# Mutating a minibinder against a DUF2691 family protein

The target was a DUF2691 family protein from Bacillaceae.

Target sequence: MSHKRGVLFEIPNGYGRFLLDMLKPVEPADFNWLLADGECYLVENGELSDENLFPQDPQVMTGEAFKKRLEDARYYLIFADLKAFPKDGHPEDVSTYESYMKSSCELIVLTADSSFVTIYCKDQKKLELLYQNAKDCGFKRIEYITDHNDARTGMHV

Starting minibinder sequence: MSRPRAEKEVELEDGTIVNLRLMPNVVLISLESEANAPSRTREESRALRARHAEEIAELAEELLAEA

A model of the two together, with the target as the first chain:
């Protein structure tokens, strides 16, 4: 049985709450989150704004605050670089799969080009739930990432 | 519900797929390169968009004209 590193899938090129939707099984409130400089613009009354869901500088946010932000907004997700850490830890960014595996980081969400999502997750039970949840959400082209098929060279977007 | 007023998906000669969605006041554009879409960085995405900028602009104009 090959080791599963994560899941990849495609979200709609449109407005929604897809970050909240995709993360539902892992309960974002259970972690502290390192939020890198992303591109995810708020949608108000059906119109795209220039306000970013993410702060301009990389920041650590409590899981409760992060979850509330995801719940309270609709947005157009273009790029995301989100890393989850235990509540009692001190988040530090990770740049390679090797450094991620050696760190206390438990989960990484990378989103590119409005549609393409990669989630790395150390906990295999949570990873299975993430895979099934992506299916339940109707996301497309859902695949596991394994030691054998992972083409990604860095844990950044 | 945020439905597009019009939508277009086109495969370019190099295999890049352009998805365009006409929303109120904006056209949303997503590009997929066959080889590297899930692993693409922000810099790689900008380069891909720049490589196809003229074609993307033409497709967006066509979509606006159709709507």
């Amino acid at each position: 049985m090959s080791h599963k590193r994560g899941v990849l899938f495609e979200i709609p090129n449109g407005y929604g709450r897809f970050l909240l939707d995709m993360l539902k099984p892992v309960e974002p409130a259970d972690f502290n989150w390192l939020l890198a400089d992303g591109e995810c613009y708020l949608v108000e009354n059906g119109e795209l704004s220039d306000e970013n869901l993410f702060p301009q500088d990389p920041q650590v946010m409590t899981g409760e605050a992060f979850k509330k932000r995801l719940e309270d907004a609709r947005y157009y997700l273009i790029f995301a670089d989100l890393k989850a850490f235990p509540k009692d830890g001190h988040p530090e960014d990770v740049s390679t799969y090797e450094s991620y595996m050696k760190s206390s980081c438990e989960l990484i969400v990378l989103t590119a080009d409005s549609s393409f999502v990669t989630i790395y997750c150390k906990d295999q039970k949570k990873l299975e739930l993430l895979y099934q949840n992506a299916k339940d959400c109707g996301f497309k082209r859902i695949e596991y990432i394994t030691d054998h098929n992972d083409a990604r060279t860095g844990m950044h977007v | 519900m945020s439905r597009p007023r019009a939508e277009k998906e086109v495969e370019l000669e190099d295999g890049t797929i352009v998805n365009l969605r006409l929303m109120p006041n904006v056209v949303l554009i997503s590009l997929e390169s066959e080889a590297n879409a899930p692993s693409r960085t922000r810099e790689e995405s900008r380069a891909l968009r720049a490589r196809h900028a003229e074609e993307i602009a033409e497709l967006a104009e066509e979509l606006l004209a159709e709507a």

All structures and mutational effects described here came from computation, and none was measured experimentally.

## S45->N

Binder S45, in the first helix, lay against target F79 and hydrogen-bonded to target D113. Against the target, S45->N made for a far worse predicted binder, and the starting design remained the current lead. The mutant could not be placed reliably, but the space beside F79 and D113 may have suited a small hydroxyl better than a bulkier amide.

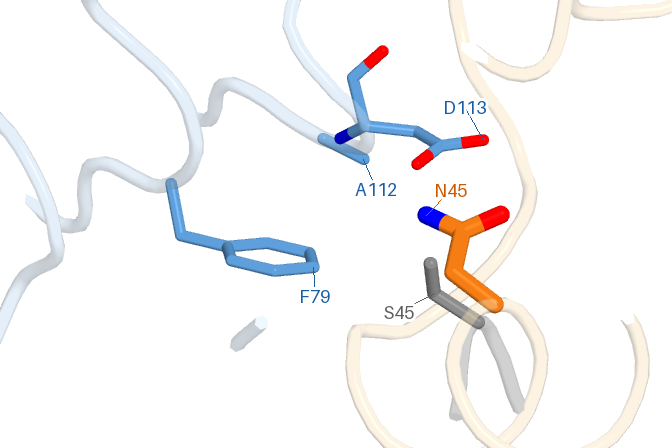
S45->N laid onto the earlier pose, with the old side chain gray, the new one orange and target F79, A112 and D113 blue. Only one of the repeated predictions is pictured each time, with dashes for its possible hydrogen bonds; the text follows the consensus of the predictions, so the two can differ.

## L31->H

Binder L31, in the third strand, hydrogen-bonded through its backbone to target D113. Grafting L31->H onto the current lead loosened its modelled grip, so the mutation was dropped. No dependable pose emerged. Histidine offers the same backbone groups, which suggested that leucine mattered indirectly, perhaps by holding the strand in place.

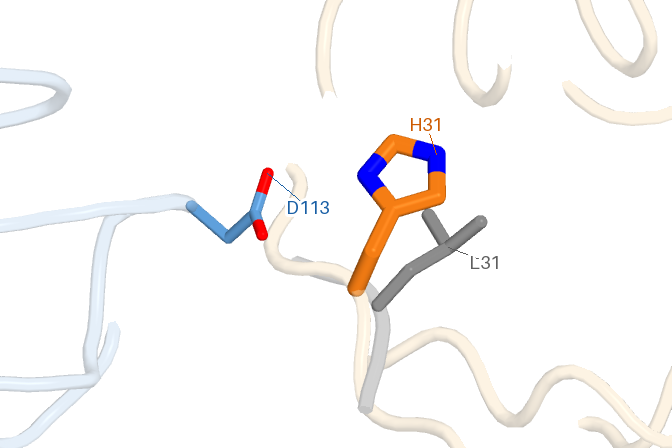
L31->H beside target D113.

## N19->A + E32->T

Binder N19, in the second strand, hydrogen-bonded to target N13. Binder E32, in the third, touched target F116 and formed a salt bridge with target R141, but sat near the like charge of target E10. Relative to the current lead, N19->A + E32->T weakened the predicted association and was discarded. The mutant's placement was uncertain. Losing either the amide or the charge could have been responsible.

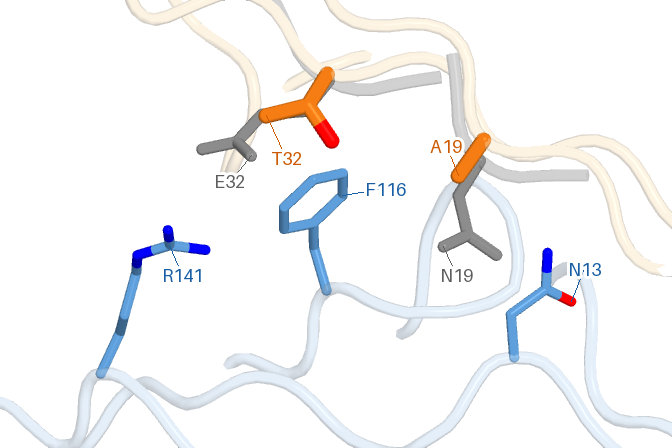
N19->A + E32->T with target N13, F116 and R141.

## S39->E

Binder S39, in a loop, rested against target R152. S39->E was predicted to leave the binder holding the target less tightly, and serine stayed. The glutamate touched target A151 and R152 but formed no salt bridge with the arginine. These contacts did not explain the loss, although a carboxylate can be costly to draw out of water without pairing it.

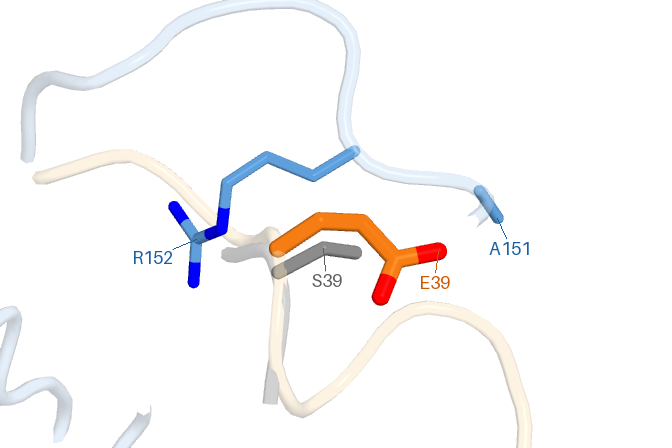
S39->E beside target A151 and R152.

## L31->I + R42->Y

Binder L31 made the backbone bond to target D113. Binder R42, in the first helix, formed salt bridges with target D37 and E39, hydrogen-bonded to the D37 backbone and leaned on target F79. Introducing L31->I + R42->Y sharply decreased the computed affinity, and neither mutation was kept. There was no trustworthy pose. Removing a positive charge from an acidic patch was a plausible cause, though the isoleucine may also have contributed.

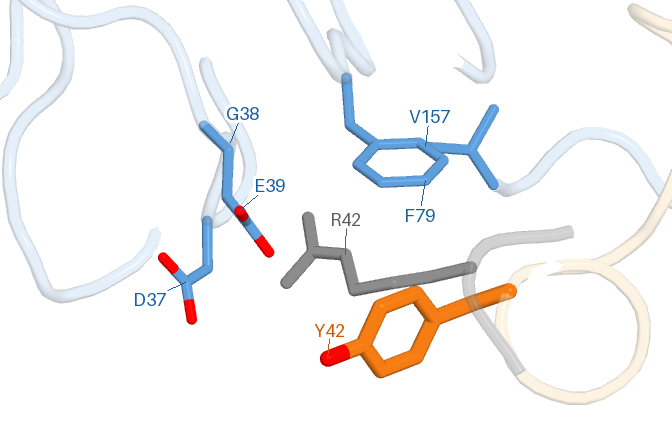
R42->Y laid onto the earlier pose, among target D37, G38, E39, F79 and V157.

## R42->L

This mutant changed only binder R42, the partner of target D37, E39 and F79. After R42->L, the binder showed a large loss in predicted affinity, so arginine was retained. The new contacts could not be assigned. Leucine can pack against a ring but cannot form salt bridges or side-chain hydrogen bonds, so arginine's charged tip was probably what this patch needed.

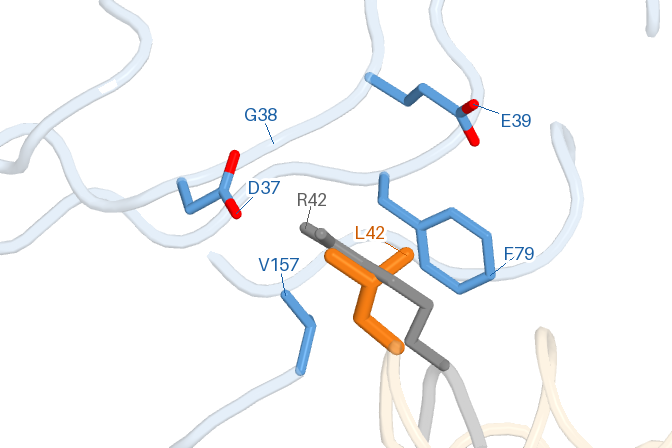
R42->L with target D37, G38, E39, F79 and V157.

## L28->N

Binder L28, in the third strand, nestled against target N13, Y15 and Y76, and its backbone hydrogen-bonded to N13. L28->N made for a much poorer binder in the prediction and was rejected. No convincing bound arrangement was found. Asparagine is close to leucine in size but polar, and likely made a poor partner for the tyrosine rings.

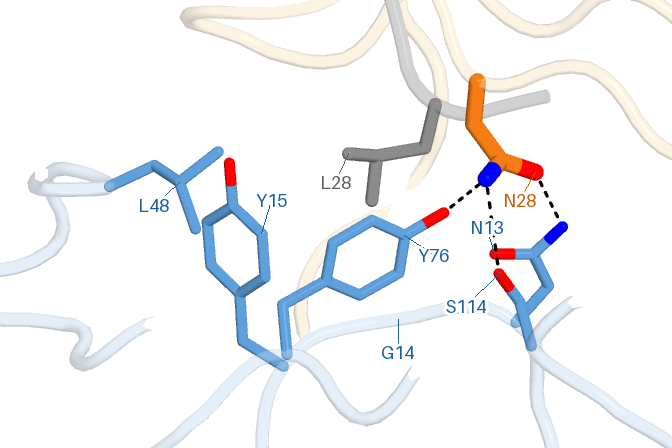
L28->N among target N13, G14, Y15, L48, Y76 and S114.

## R49->H

Binder R49, in the first helix, formed a salt bridge with target D113. Grafting R49->H onto the current lead improved its predicted grip, and this mutant became the current lead.

H49 both hydrogen-bonded to D113 and packed against it. That aspartate was already surrounded by binder S30, L31, R40 and S45 in the starting design, so a compact ring may have fitted the crowded site better than a long, flexible arginine.

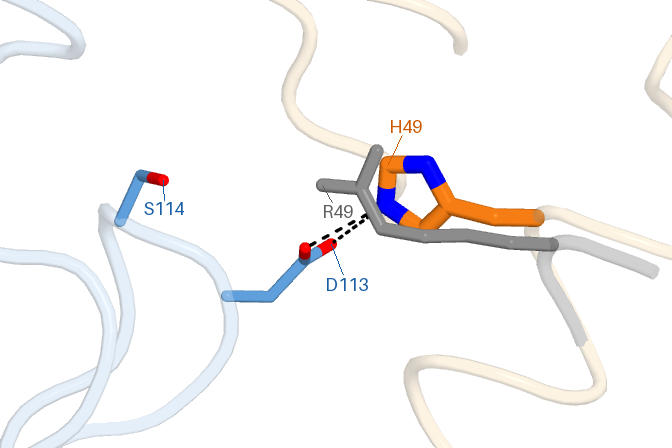
R49->H beside target D113 and S114.

## L28->I + L31->Y

Both binder leucines lay in the third strand, L28 against target N13, Y15 and Y76, and L31 bonded through its backbone to target D113. Relative to the current lead, now carrying H49, L28->I + L31->Y greatly weakened the modelled association and was set aside. The pose was unresolved. Isoleucine's branching near the backbone, tyrosine's bulk or both might have disturbed the strand's fit.

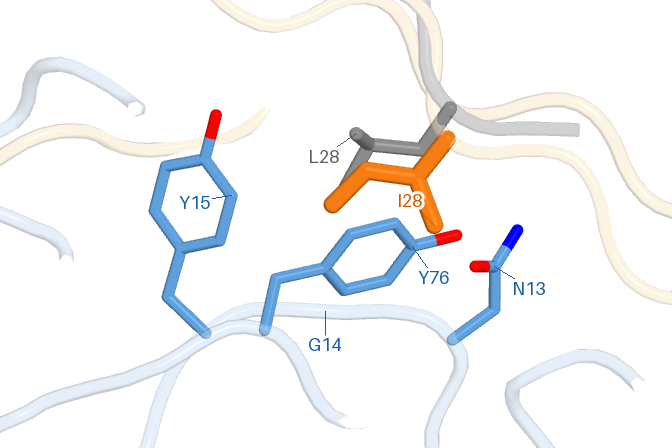
L28->I laid onto the earlier pose, with target N13, G14, Y15 and Y76.

## L28->K

Here lysine replaced binder L28 at its contact with target N13, Y15 and Y76. L28->K was expected to leave the binder attached far less tightly, and the current lead stood. The mutant had no reliable placement. Despite its long hydrocarbon stem, lysine probably brought an unwelcome charge to a surface better suited to a nonpolar side chain.

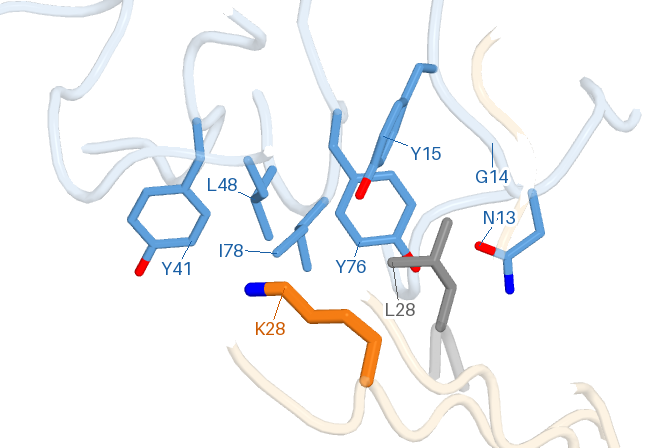
L28->K with nearby target residues including N13, Y15, Y41, L48 and Y76.

## L31->K

Binder L31 met the target only through its backbone bond to D113. Introducing L31->K decreased the predicted affinity steeply, so leucine stayed.

K31 kept that bond and reached target F116, but the binder shifted. Binder R21 gained hydrogen bonds to target S114 and the D113 backbone, and binder M23 met target Y76. Meanwhile, hydrogen bonds from binder N19 and L28 to target N13 disappeared, as did that from binder N25 to target E47. As with histidine, the result suggested that leucine helped to seat the binder as a whole.

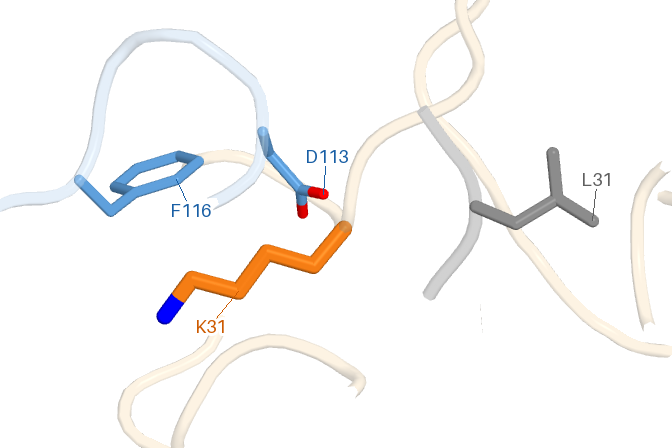
L31->K near target D113 and F116, with the old binder laid onto the new pose.

## E32->R

Binder E32 lay on target F116, attracted by target R141 and close to the repelling charge of target E10. After E32->R, the binder showed a gain in computed affinity, and R32 joined H49 in the current lead.

Arginine reversed the pairing, forming a salt bridge with E10 while facing a like charge in R141. It kept the F116 contact and also packed against R141. Since both residues had an attraction and a repulsion, charge alone did not explain the gain. Better geometry toward E10 or the added packing may have tipped the balance.

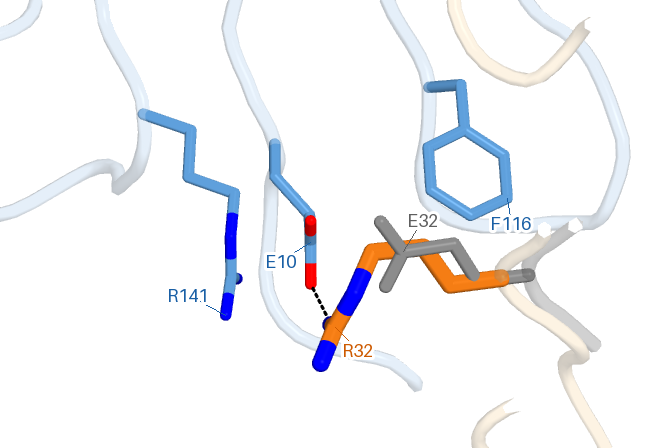
E32->R with target E10, F116 and R141.

## L28->E + R32->W

Binder L28 contacted target N13, Y15 and Y76, while binder R32 paired with target E10 and lay against target F116 and R141. Against the target, L28->E + R32->W made for a far weaker modelled binder and was not carried forward. No credible pose was obtained. A charge beside the tyrosines would be consistent with the earlier losses at position 28, but tryptophan also gave up the salt bridge, and the effects could not be separated.

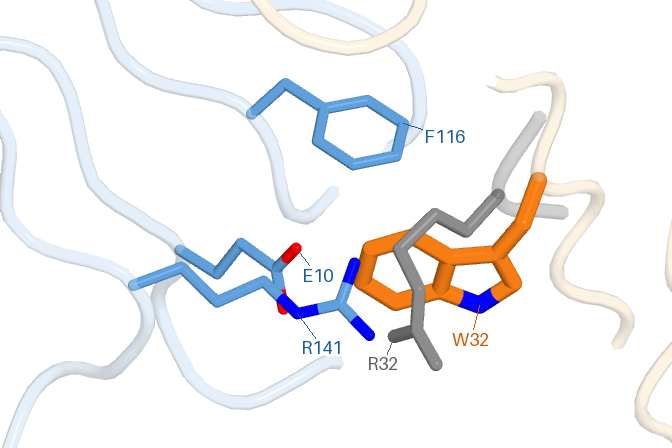
R32->W with target E10, F116 and R141.

## S30->I + S39->G

Binder S30, in the third strand, touched target N13 and hydrogen-bonded to target S115 and the D113 backbone. Binder S39 rested on target R152. Grafting S30->I + S39->G onto the current lead loosened its predicted hold, and both serines were retained.

I30 lay against target Y76, I78 and D113, while G39 only grazed R152. The binder moved, with its R21 leaving target N13 for target Y15, L48 and Y76. Binder N19 lost its bond to N13, and binder S2 lost touch with Y15. The missing hydroxyl at position 30 may have let the strand slip, though a more flexible loop could also have been costly.

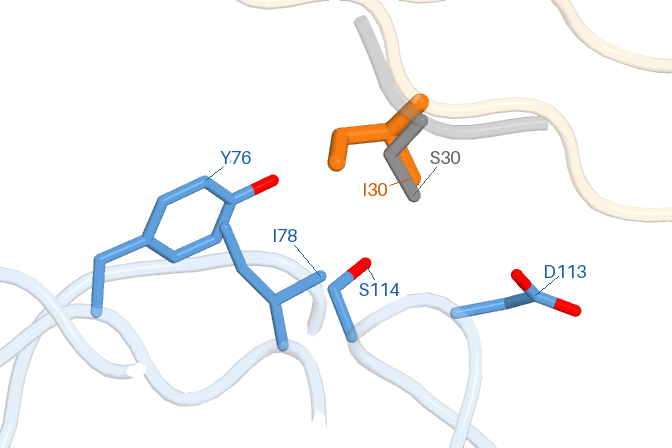
S30->I near target Y76, I78, D113 and S114, with the old binder laid onto the new pose.

## P38->E

Binder P38, in a loop, touched target L8 and hydrogen-bonded through its backbone to target T118 and R152. P38->E did not appreciably alter the predicted association, and the current lead kept proline. E38 still touched L8 but lacked the backbone bonds, which suggested that they contributed little.

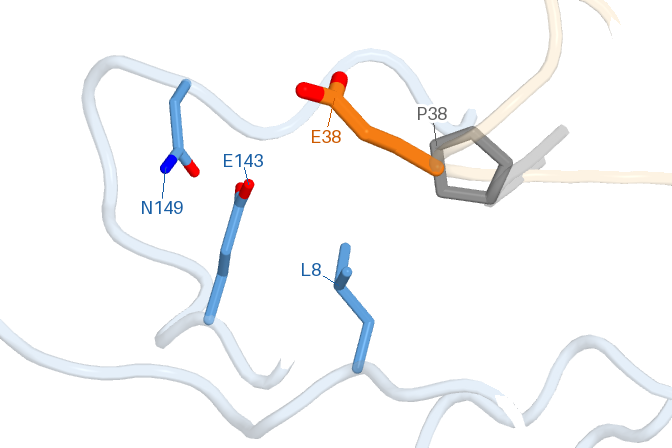
P38->E with target L8, E143 and N149.

## L28->N alongside H49 and R32

Binder L28, still against target N13, Y15 and Y76, was again changed to asparagine, this time in the binder carrying H49 and R32. L28->N was predicted to leave it binding much less tightly and was dropped. Once more the placement was uncertain. The gains elsewhere apparently could not make up for leucine's packing.

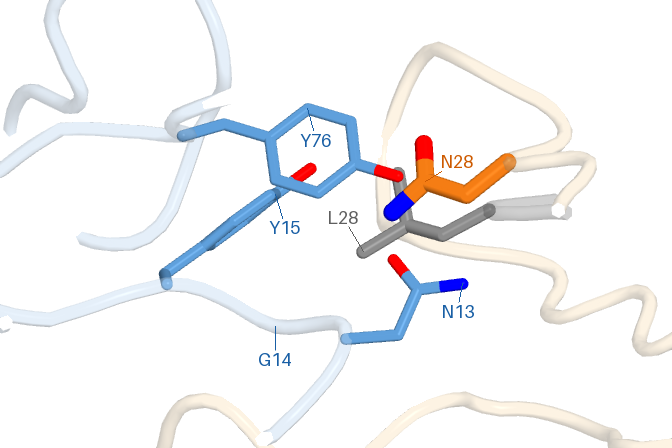
L28->N beside target N13, G14, Y15 and Y76.

## S2->T + R21->K

Binder S2, in the N-terminal loop, touched target Y15, and binder R21, in the second strand, lay against target N13. Introducing S2->T + R21->K increased the predicted affinity, and both mutations entered the current lead.

T2 stayed on Y15, while K21 kept the N13 contact and hydrogen-bonded to its backbone, as R21 had done in the starting design. That bond or threonine's extra methyl group might have helped, but neither mutation was tested alone.

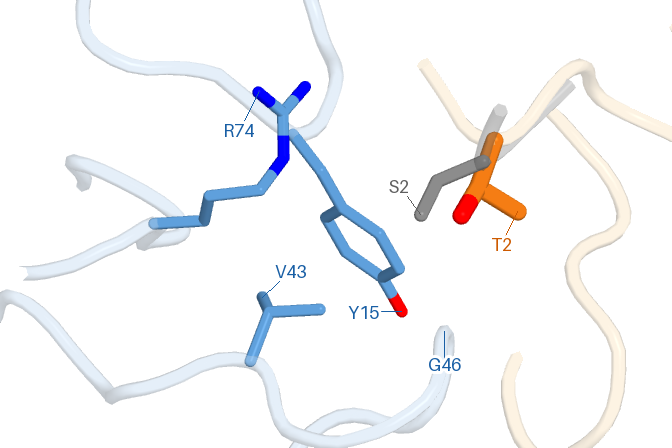
S2->T with target Y15, V43, G46 and R74.

## S2->T + R21->K + E32->R + R49->H

The best design overall combined these four mutations. It had a confidently modelled interface and was predicted to bind far better than the starting minibinder.

Final sequence: MTRPRAEKEVELEDGTIVNLKLMPNVVLISLRSEANAPSRTREESRALHARHAEEIAELAEELLAEA

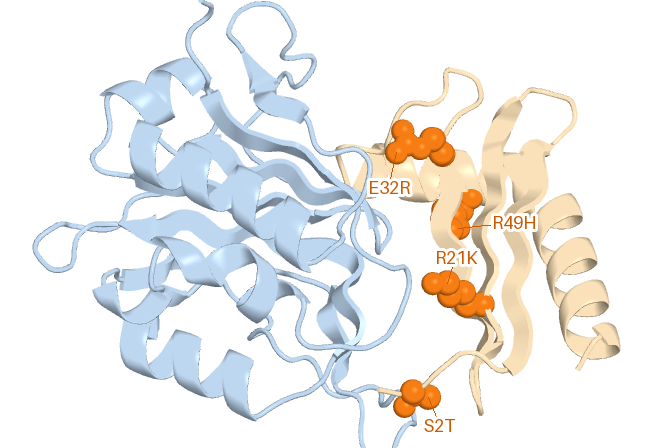
The final complex, with the target pale blue, the binder pale orange and the side chains that differ from the start as orange spheres.

## What the predictions favored against this target

The binder's third strand and first helix carried much of the modelled interface. On the strand, the predictions favored leucine at 28 against target N13, Y15 and Y76, and leucine at 31, even though only its backbone met target D113. Serine at 30 supplied hydrogen bonds to target D113 and S115, although it was never changed alone. At 32, arginine paired with target E10 was preferred to glutamate.

On the helix, the predictions favored arginine at 42 for the acidic patch of target D37 and E39, with binder R46 also pairing with E39. Target D113 was best served by compact hydrogen-bonding partners, serine at binder position 45 and histidine at 49. Binder T2 and K21 were favored as a pair, facing target Y15 and N13.

The changes to avoid in the binder were polar or charged replacements for L28 and L31, loss of the charge at R42, a bulkier amide at S45 and glutamate at S39. Loop position 38 tolerated glutamate without benefit. Both mutants that visibly shifted the binder gained new contacts but gave up hydrogen bonds to target N13 and lost predicted affinity, so the predictions favored refining side chains while keeping the strands seated against N13 and D113.